Engineer: The target is the phosphatidylglycerol/phosphatidylinositol transfer protein from Funneliformis: MGTVYTYGSIIPPTKLQVTFSPEVPVAGQMDEVTISGKFTKDITENTELVVAFIDSNGAALADPTKLPACTGSGCSIKAGEQYTQTVEIQAPDSIPHSTDIFIVMGNSKTDVIGCAYVKL

The starting nanobody, numbered sequentially like the target, is: QVKLQQSGGGLVQPGGSLRLSCAASESSGFVFFMGWYRQAPGNQRELVATIFGNGDIRYADSVKGRFTISRDNAKNTVYLQMNNLEPGDTAVYYCNLFALVDDFDLENYWGQGTQVTVSS

Structure prediction before any mutation:
């Protein structure tokens, strides 16, 4: 039996702190995303980030971007330690008004460490 | 893979009420939001209501105060209570679910639609 997040539970996983540079992603351009926080689980070289841009119709504006959350062989940030990473993402070629950005960090669909969504 | 089972809908007079239901198959993953969209003939699909995992709710301006989205976590089901229906609410209503899936990726799922007709 898996964990289902949508049904009123928002406390675990931990909210990611997320900033963008430029602050509003520009269509078709690379954007620097800084993700940070202190989490209850270790972040290792096998931990991943996924970023998705979703339009007001619920459709993905591009294939989601999947990246390592922790780079370098043997990378490890222990539970309770400060995590901070800056990654580059390719913004979709079109970013309509009311686009949402979803960011998830975890090890699998049932082992999510942190998440956030950003309303544009 | 998640399946969405829609029910409800039908024919109603102006001022009437209907309740739509959308049950998600049991998911072993993380669900970001569920919601309702609608499409009338000759129009683009539009958002009606979304309920996010943290409890945030978003409504289209055209339905605020008349429609209420809710969920039952035990049944993995989202509902749309539609009150004071108007002919302009006539459309096919689609349930939508956005989730983390296998290979740590993000996907949308859509129900097959249910007809709502408001006529005198």
């Amino acid at each position: 039996m898996g964990t289902v997040y949508t049904y009123g539970s928002i406390i675990p996983p931990t909210k990611l702190q997320v900033t963008f540079s430029p602050e509003v992603p520009v269509a078709g351009q690379m954007d620097e995303v800084t993700i940070s926080g202190k989490f209850t689980k270790d972040i290792t070289e096998n931990t991943e980030l996924v970023v998705a841009f979703i339009d007001s119709n619920g459709a993905a504006l591009a294939d989601p971007t999947k990246l390592p959350a922790c780079t370098g062989s043997g990378c490890s940030i222990k539970a309770g330690e400060q995590y901070t990473q800056t990654v580059e993402i390719q913004a979709p070629d079109s970013i309509p008004h009311s686009t949402d950005i979803f960011i998830v960090m975890g090890n699998s669909k049932t082992d999510v460490i942190g998440c956030a969504y950003v309303k544009l | 893979q998640v399946k969405l089972q829609q029910s409800g809908g039908g024919l109603v007079q102006p001022g009437g009420s209907l309740r739509l239901s959308c049950a998600a198959s049991e998911s072993s993953g993380f669900v970001f939001f569920m919601g309702w969209y609608r499409q009338a003939p000759g129009n683009q699909r539009e958002l009606v209501a979304t309920i996010f995992g943290n409890g945030d709710i978003r409504y289209a301006d055209s339905v605020k105060g008349r429609f209420t989205i809710s969920r039952d976590n035990a049944k993995n089901t989202v509902y749309l209570q539609m009150n004071n229906l108007e002919p302009g609410d006539t459309a096919v209503y689609y349930c939508n679910l956005f989730a983390l899936v296998d290979d740590f990726d993000l996907e949308n799922y859509w129900g097959q639609g249910t007809q709502v007709t408001v006529s005198s």

Analyst: All structures and binding effects here are predicted, and none is measured.

Engineer: Does E26M/F98M reduce binding to the target?

Analyst: No, predicted binding holds, so the starting design remains the parent. In CDR1, M26 only grazes target Y7, where glutamate had no steady contact. In CDR3, M98 keeps the phenylalanine's contact with target I54 but loses target F102.

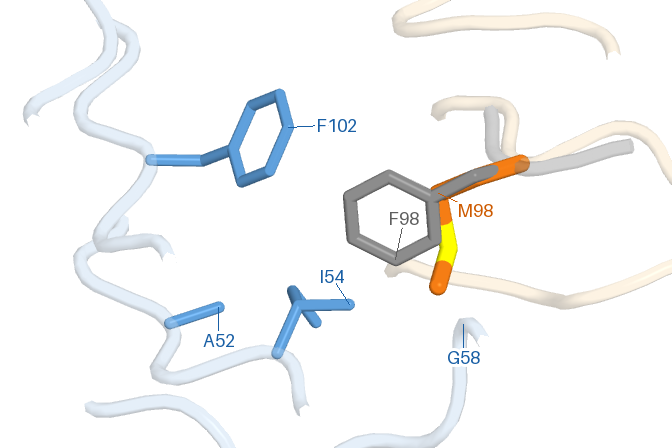
F98M near target I54 and F102, with the old side chain gray, the new one orange and target residues blue. Here and below, any dashes link polar atoms that lie close in one sampled model; the text follows the consensus of the predictions, so the two can differ.

Engineer: Does F98M alone outperform the parent?

Analyst: No, they are predicted to perform alike, and the parent stays. Methionine again touches target I54 without reaching target F102, suggesting that this position needs no aromatic ring.

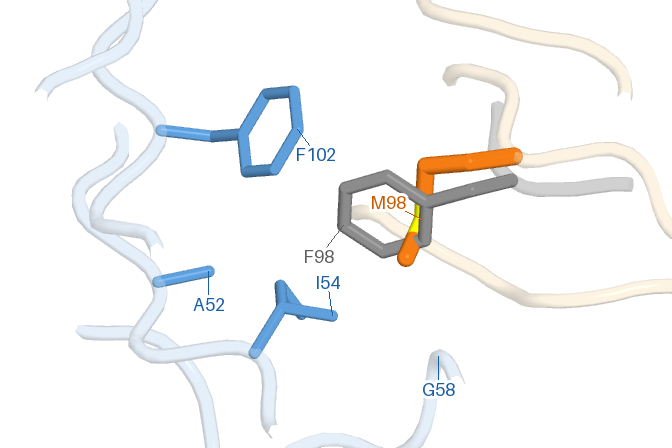
F98M beside target A52, I54, G58 and F102.

Engineer: Following G53A/F104Q, how does the binder compare with the parent?

Analyst: It is predicted to bind far worse, with no reliable docking arrangement. In CDR2, G53 only brushed target Y5, but CDR3's F104 lay against a broad patch including target V50, V104 and M105. Polar glutamine probably suits that patch poorly, though either swap could be responsible.

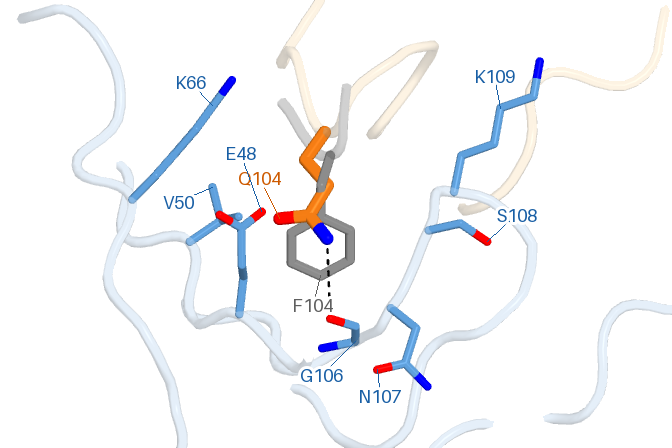
F104Q among target E48, V50, K66 and G106.

Engineer: Does D56E weaken binding?

Analyst: No, modelled binding holds, and the parent is unchanged. The longer CDR2 acid keeps the hydrogen bond to target Y117 and adds a salt bridge with target K119. Contacts lost by binder F30 and F104 may offset that gain.

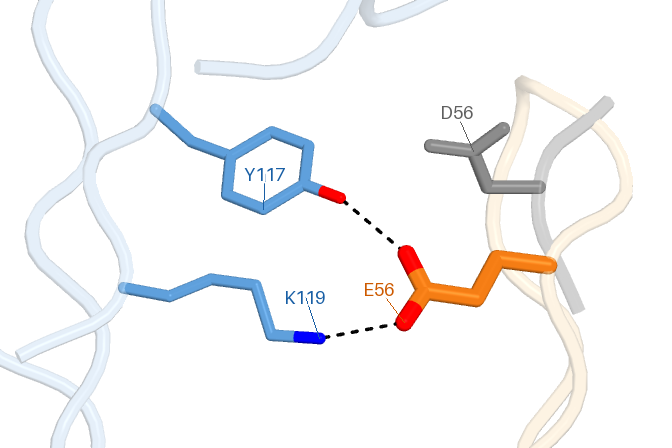
D56E with target Y117 and K119.

Engineer: Does G53R/D105F beat the parent?

Analyst: No, it is predicted to underperform. R53 skims target Y7 instead of Y5, while CDR3's F105 rests on target P64, which aspartate hardly reached. The binder shifts its pose, perhaps to accommodate arginine where glycine had no side chain.

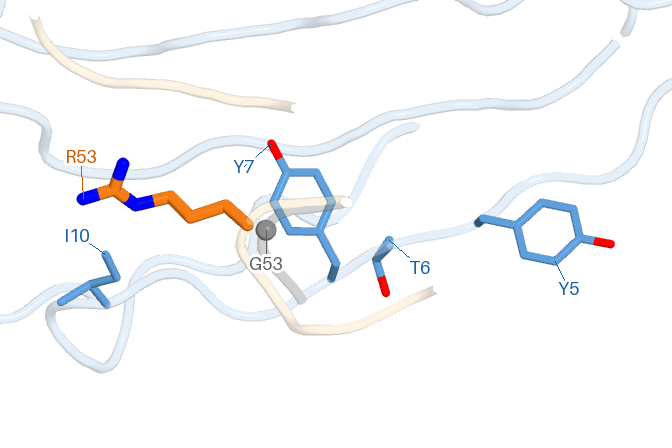
G53R near target Y5, T6, Y7 and I10.

Engineer: How does the binder compare after G29L/I51L?

Analyst: It is predicted to bind better and becomes the parent. CDR1's G29 brushed target V4, K109 and T110, yet neither L29 nor CDR2's L51 makes a steady contact. Binder F33 gains target G58 while binder F30 loses target C115. These contacts don't explain the improvement.

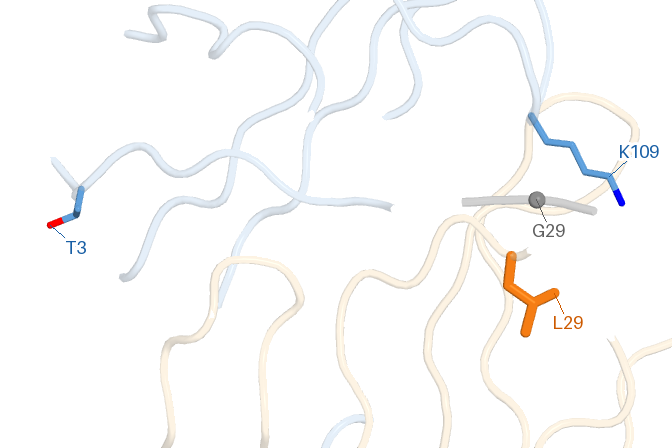
G29L near target T3 and K109.

Engineer: Does N108I reduce binding?

Analyst: No, it greatly increases predicted binding, and this candidate becomes the parent. CDR3's asparagine hydrogen-bonded to the backbone of target G58, whereas isoleucine nestles against target A59 and A60. Binder N96 now bonds to that backbone, and framework W110 leans on the same glycine. The small nonpolar side chains of this target loop seem to favor a hydrophobic partner.

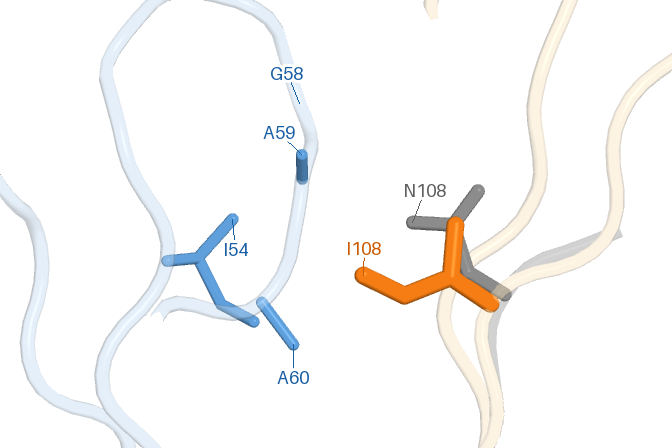
N108I beside target I54, G58, A59 and A60.

Engineer: Does F33W outperform the parent?

Analyst: No, it underperforms in the predictions. CDR1's F33 sat against target I54 and F102, but tryptophan only grazes target I54 and G58. Binder D56 and N96 also lose their hydrogen bonds, suggesting that the larger ring fits poorly and unsettles the interface.

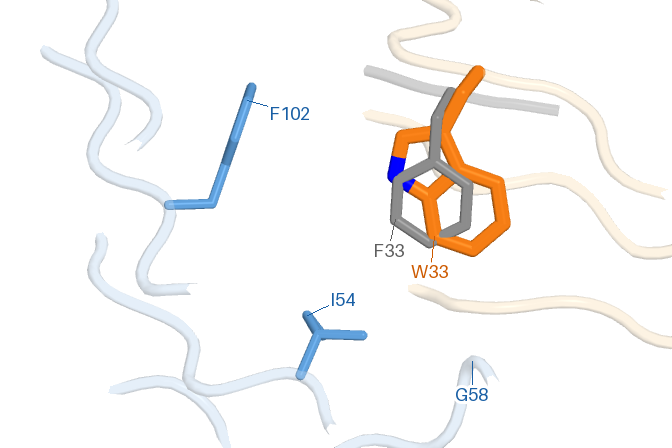
F33W with target I54, G58 and F102.

Engineer: Following F30I/R58E, how does binding compare?

Analyst: It is predicted to be far worse. CDR1's F30 spanned target Y5, P13, V112 and C115, while isoleucine reaches only target T6 and V112. In CDR2, the charge reversal trades a salt bridge with target D100 for one with target K119. Reduced hydrophobic coverage is a plausible cause, but the swaps aren't separated.

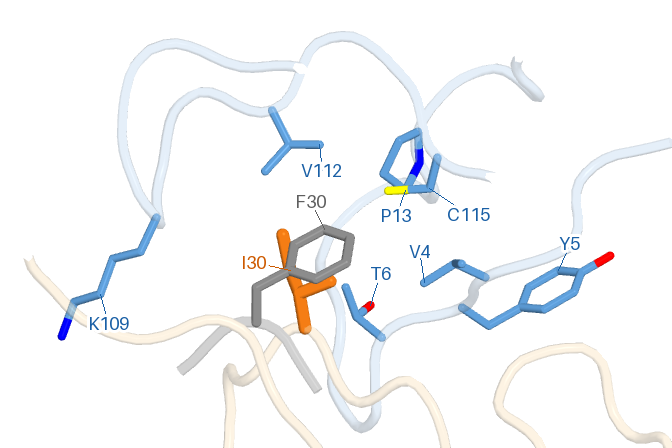
F30I among target Y5, T6, P13, V112 and C115.

Engineer: Does G53F/V101E weaken binding?

Analyst: Yes, it lowers predicted binding. F53 gains contact with target C115 and Y117, where glycine just brushed target Y7. CDR3 position 101 skims target K109 either way, with no salt bridge from glutamate. The contacts leave the loss unexplained, although every candidate so far that replaces G53 has fared worse.

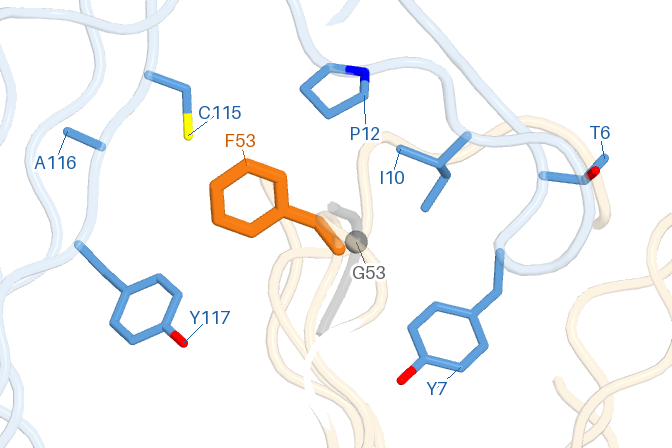
G53F near target Y7, C115 and Y117.

Engineer: Does S27T/D102N beat the parent?

Analyst: No, their computed binding is similar, so the parent stays. CDR1 position 27 has no steady contact before or after. CDR3's N102 gives up aspartate's salt bridge and close contact with target K109, but binder D103 gains a backbone hydrogen bond to that lysine. The salt bridge appears dispensable.

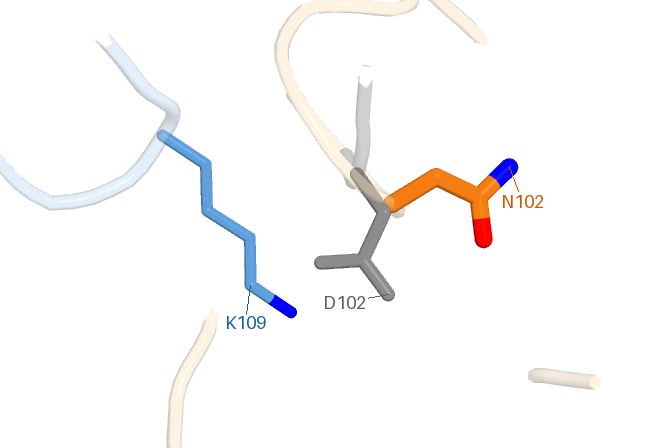
D102N beside target K109.

Engineer: Where does N96S/I108M leave the binder?

Analyst: It is expected to bind worse than the parent. The shorter S96 loses the hydrogen bond to target G58's backbone, and M108 touches that glycine instead of target A59 and A60. Both changes plausibly loosen CDR3's hold on this loop.

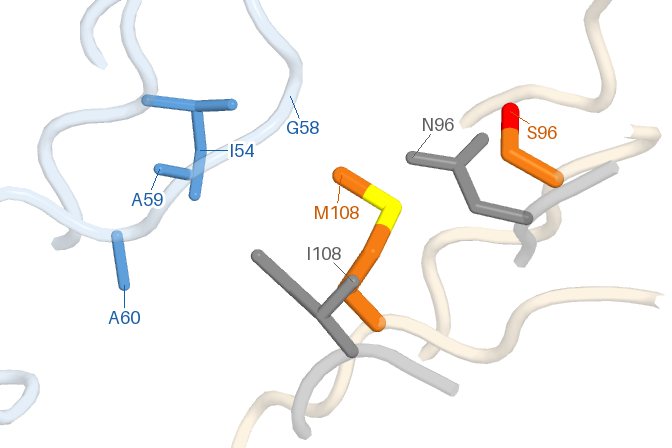
N96S and I108M near target G58, A59 and A60.

Engineer: Does F30G/V31A reduce binding?

Analyst: Yes, predicted binding falls sharply. Glycine gives up the ring's contacts with target Y5, P13, V112 and C115 and merely grazes target T6 and Y7. Position 31 touches that stretch lightly before and after. Losing the ring is the likelier cause, in keeping with the F30I candidate.

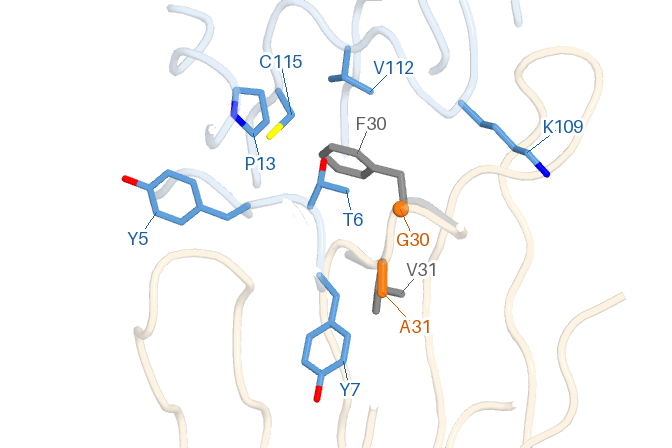
F30G and V31A near target Y5, Y7, P13, V112 and C115.

Engineer: Does L29A/F32N outperform the parent?

Analyst: No, it is predicted to underperform by a wide margin. A29 brushes target Y7, where leucine had no steady contact. CDR1's F32 lay against target F102 and V104, and asparagine retains only the former. A polar amide probably covers this hydrophobic surface poorly, though the L29A swap may contribute.

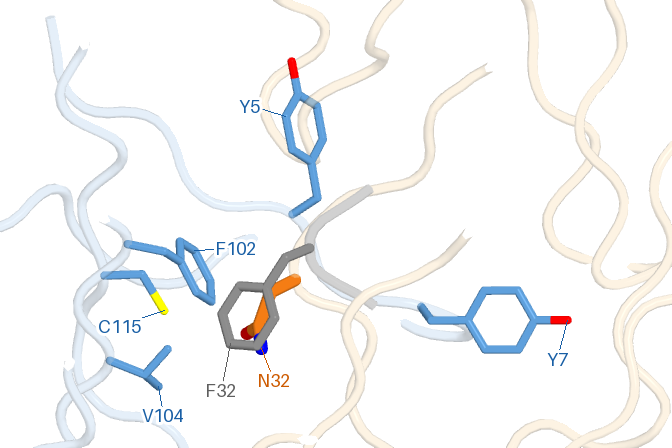
F32N with target F102 and V104.

Engineer: Following F52Y/F98L, how does the binder compare?

Analyst: It is predicted to bind better and becomes the parent. CDR2's Y52 keeps the ring contacts with target F102 and Y117, reaches target K119 and hydrogen-bonds to target D100. L98 preserves contact with target I54 and F102, and binder L29 gains a backbone hydrogen bond to target Y7. Tyrosine seems suited to a site where aromatic and charged residues meet, but the credit belongs to the pair.

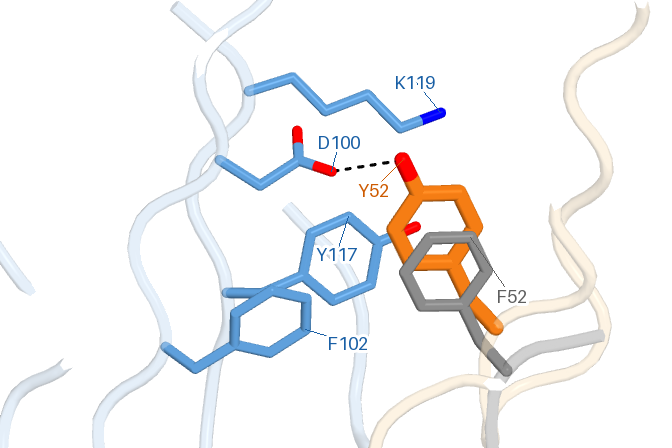
F52Y among target D100, F102, Y117 and K119.

Engineer: Does F104I/I108G weaken binding?

Analyst: Yes, modelled binding drops steeply. Binder I104 retains target E48, V50, G106 and S108 but misses target V104 and M105. Binder G108 abandons target I54, A59 and A60, and binder N96 loses its hydrogen bond. Removing hydrophobic surface at both CDR3 sites probably explains the drop.

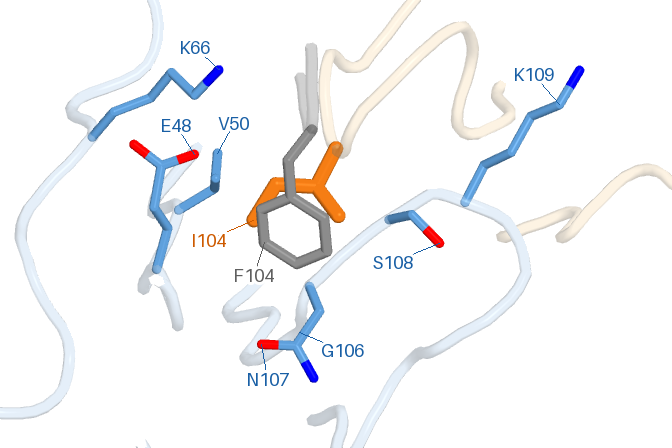
F104I near target E48, V50, G106 and S108.

Engineer: Does R58K/F104P beat the parent?

Analyst: No, it is predicted to bind worse. Binder K58 loses arginine's salt bridge with target D100 despite keeping the charge. Binder P104 touches target V50, N107 and S108 and makes a backbone hydrogen bond to target K66, but loses target E48, V104, M105 and G106. Either loss could matter.

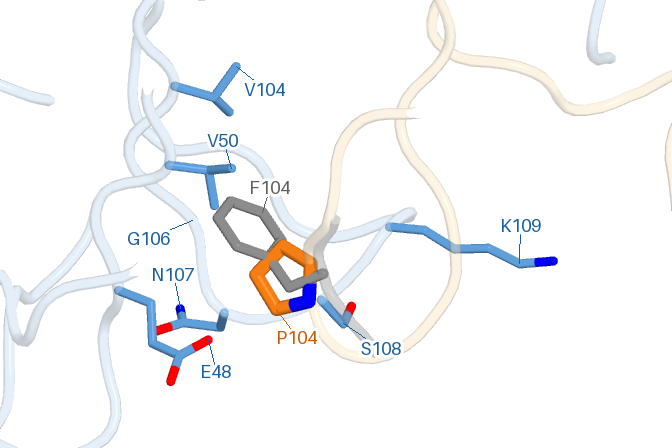
F104P near target E48, V50, N107 and S108.

Engineer: Which design is best overall?

Analyst: The one carrying G29L/I51L/F52Y/F98L/N108I. It is predicted to bind far better than the start, with a confidently modelled interface.

Its sequence is: QVKLQQSGGGLVQPGGSLRLSCAASESSLFVFFMGWYRQAPGNQRELVATLYGNGDIRYADSVKGRFTISRDNAKNTVYLQMNNLEPGDTAVYYCNLLALVDDFDLEIYWGQGTQVTVSS

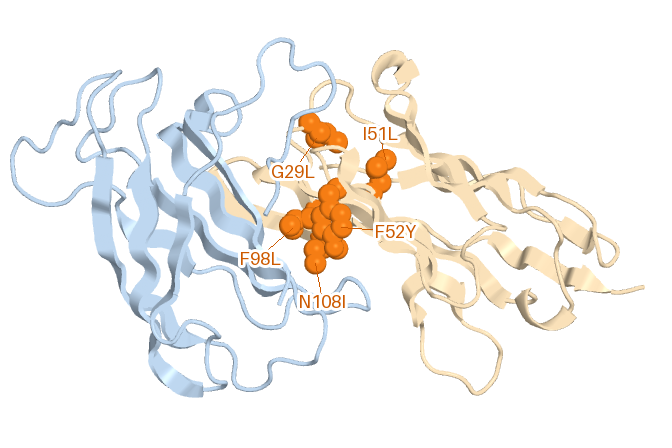
The final complex, with the target pale blue, the binder pale orange and side chains that differ from the start as orange spheres.

Engineer: What does this target want from a binder?

Analyst: The predictions favor well-fitted hydrophobic side chains. Binder F30 covers target P13, V112 and C115, binder F32 and F33 meet target F102, and binder F104 spans target V50, V104 and M105. The clearest single gain is isoleucine at binder position 108, against target A59 and A60. Binder position 98 accepts leucine or methionine as well as phenylalanine.

Around these, the predictions favor binder Y52 and R58 facing target D100, and binder N96 bonding to target G58's backbone, though that evidence comes from paired swaps. Adding a salt bridge at binder position 56 or losing one at 102 makes little predicted difference. They argue against tryptophan at binder position 33 and, with the same caveat about pairs, against replacing binder G53 or putting smaller or polar residues at binder positions 30, 32 and 104.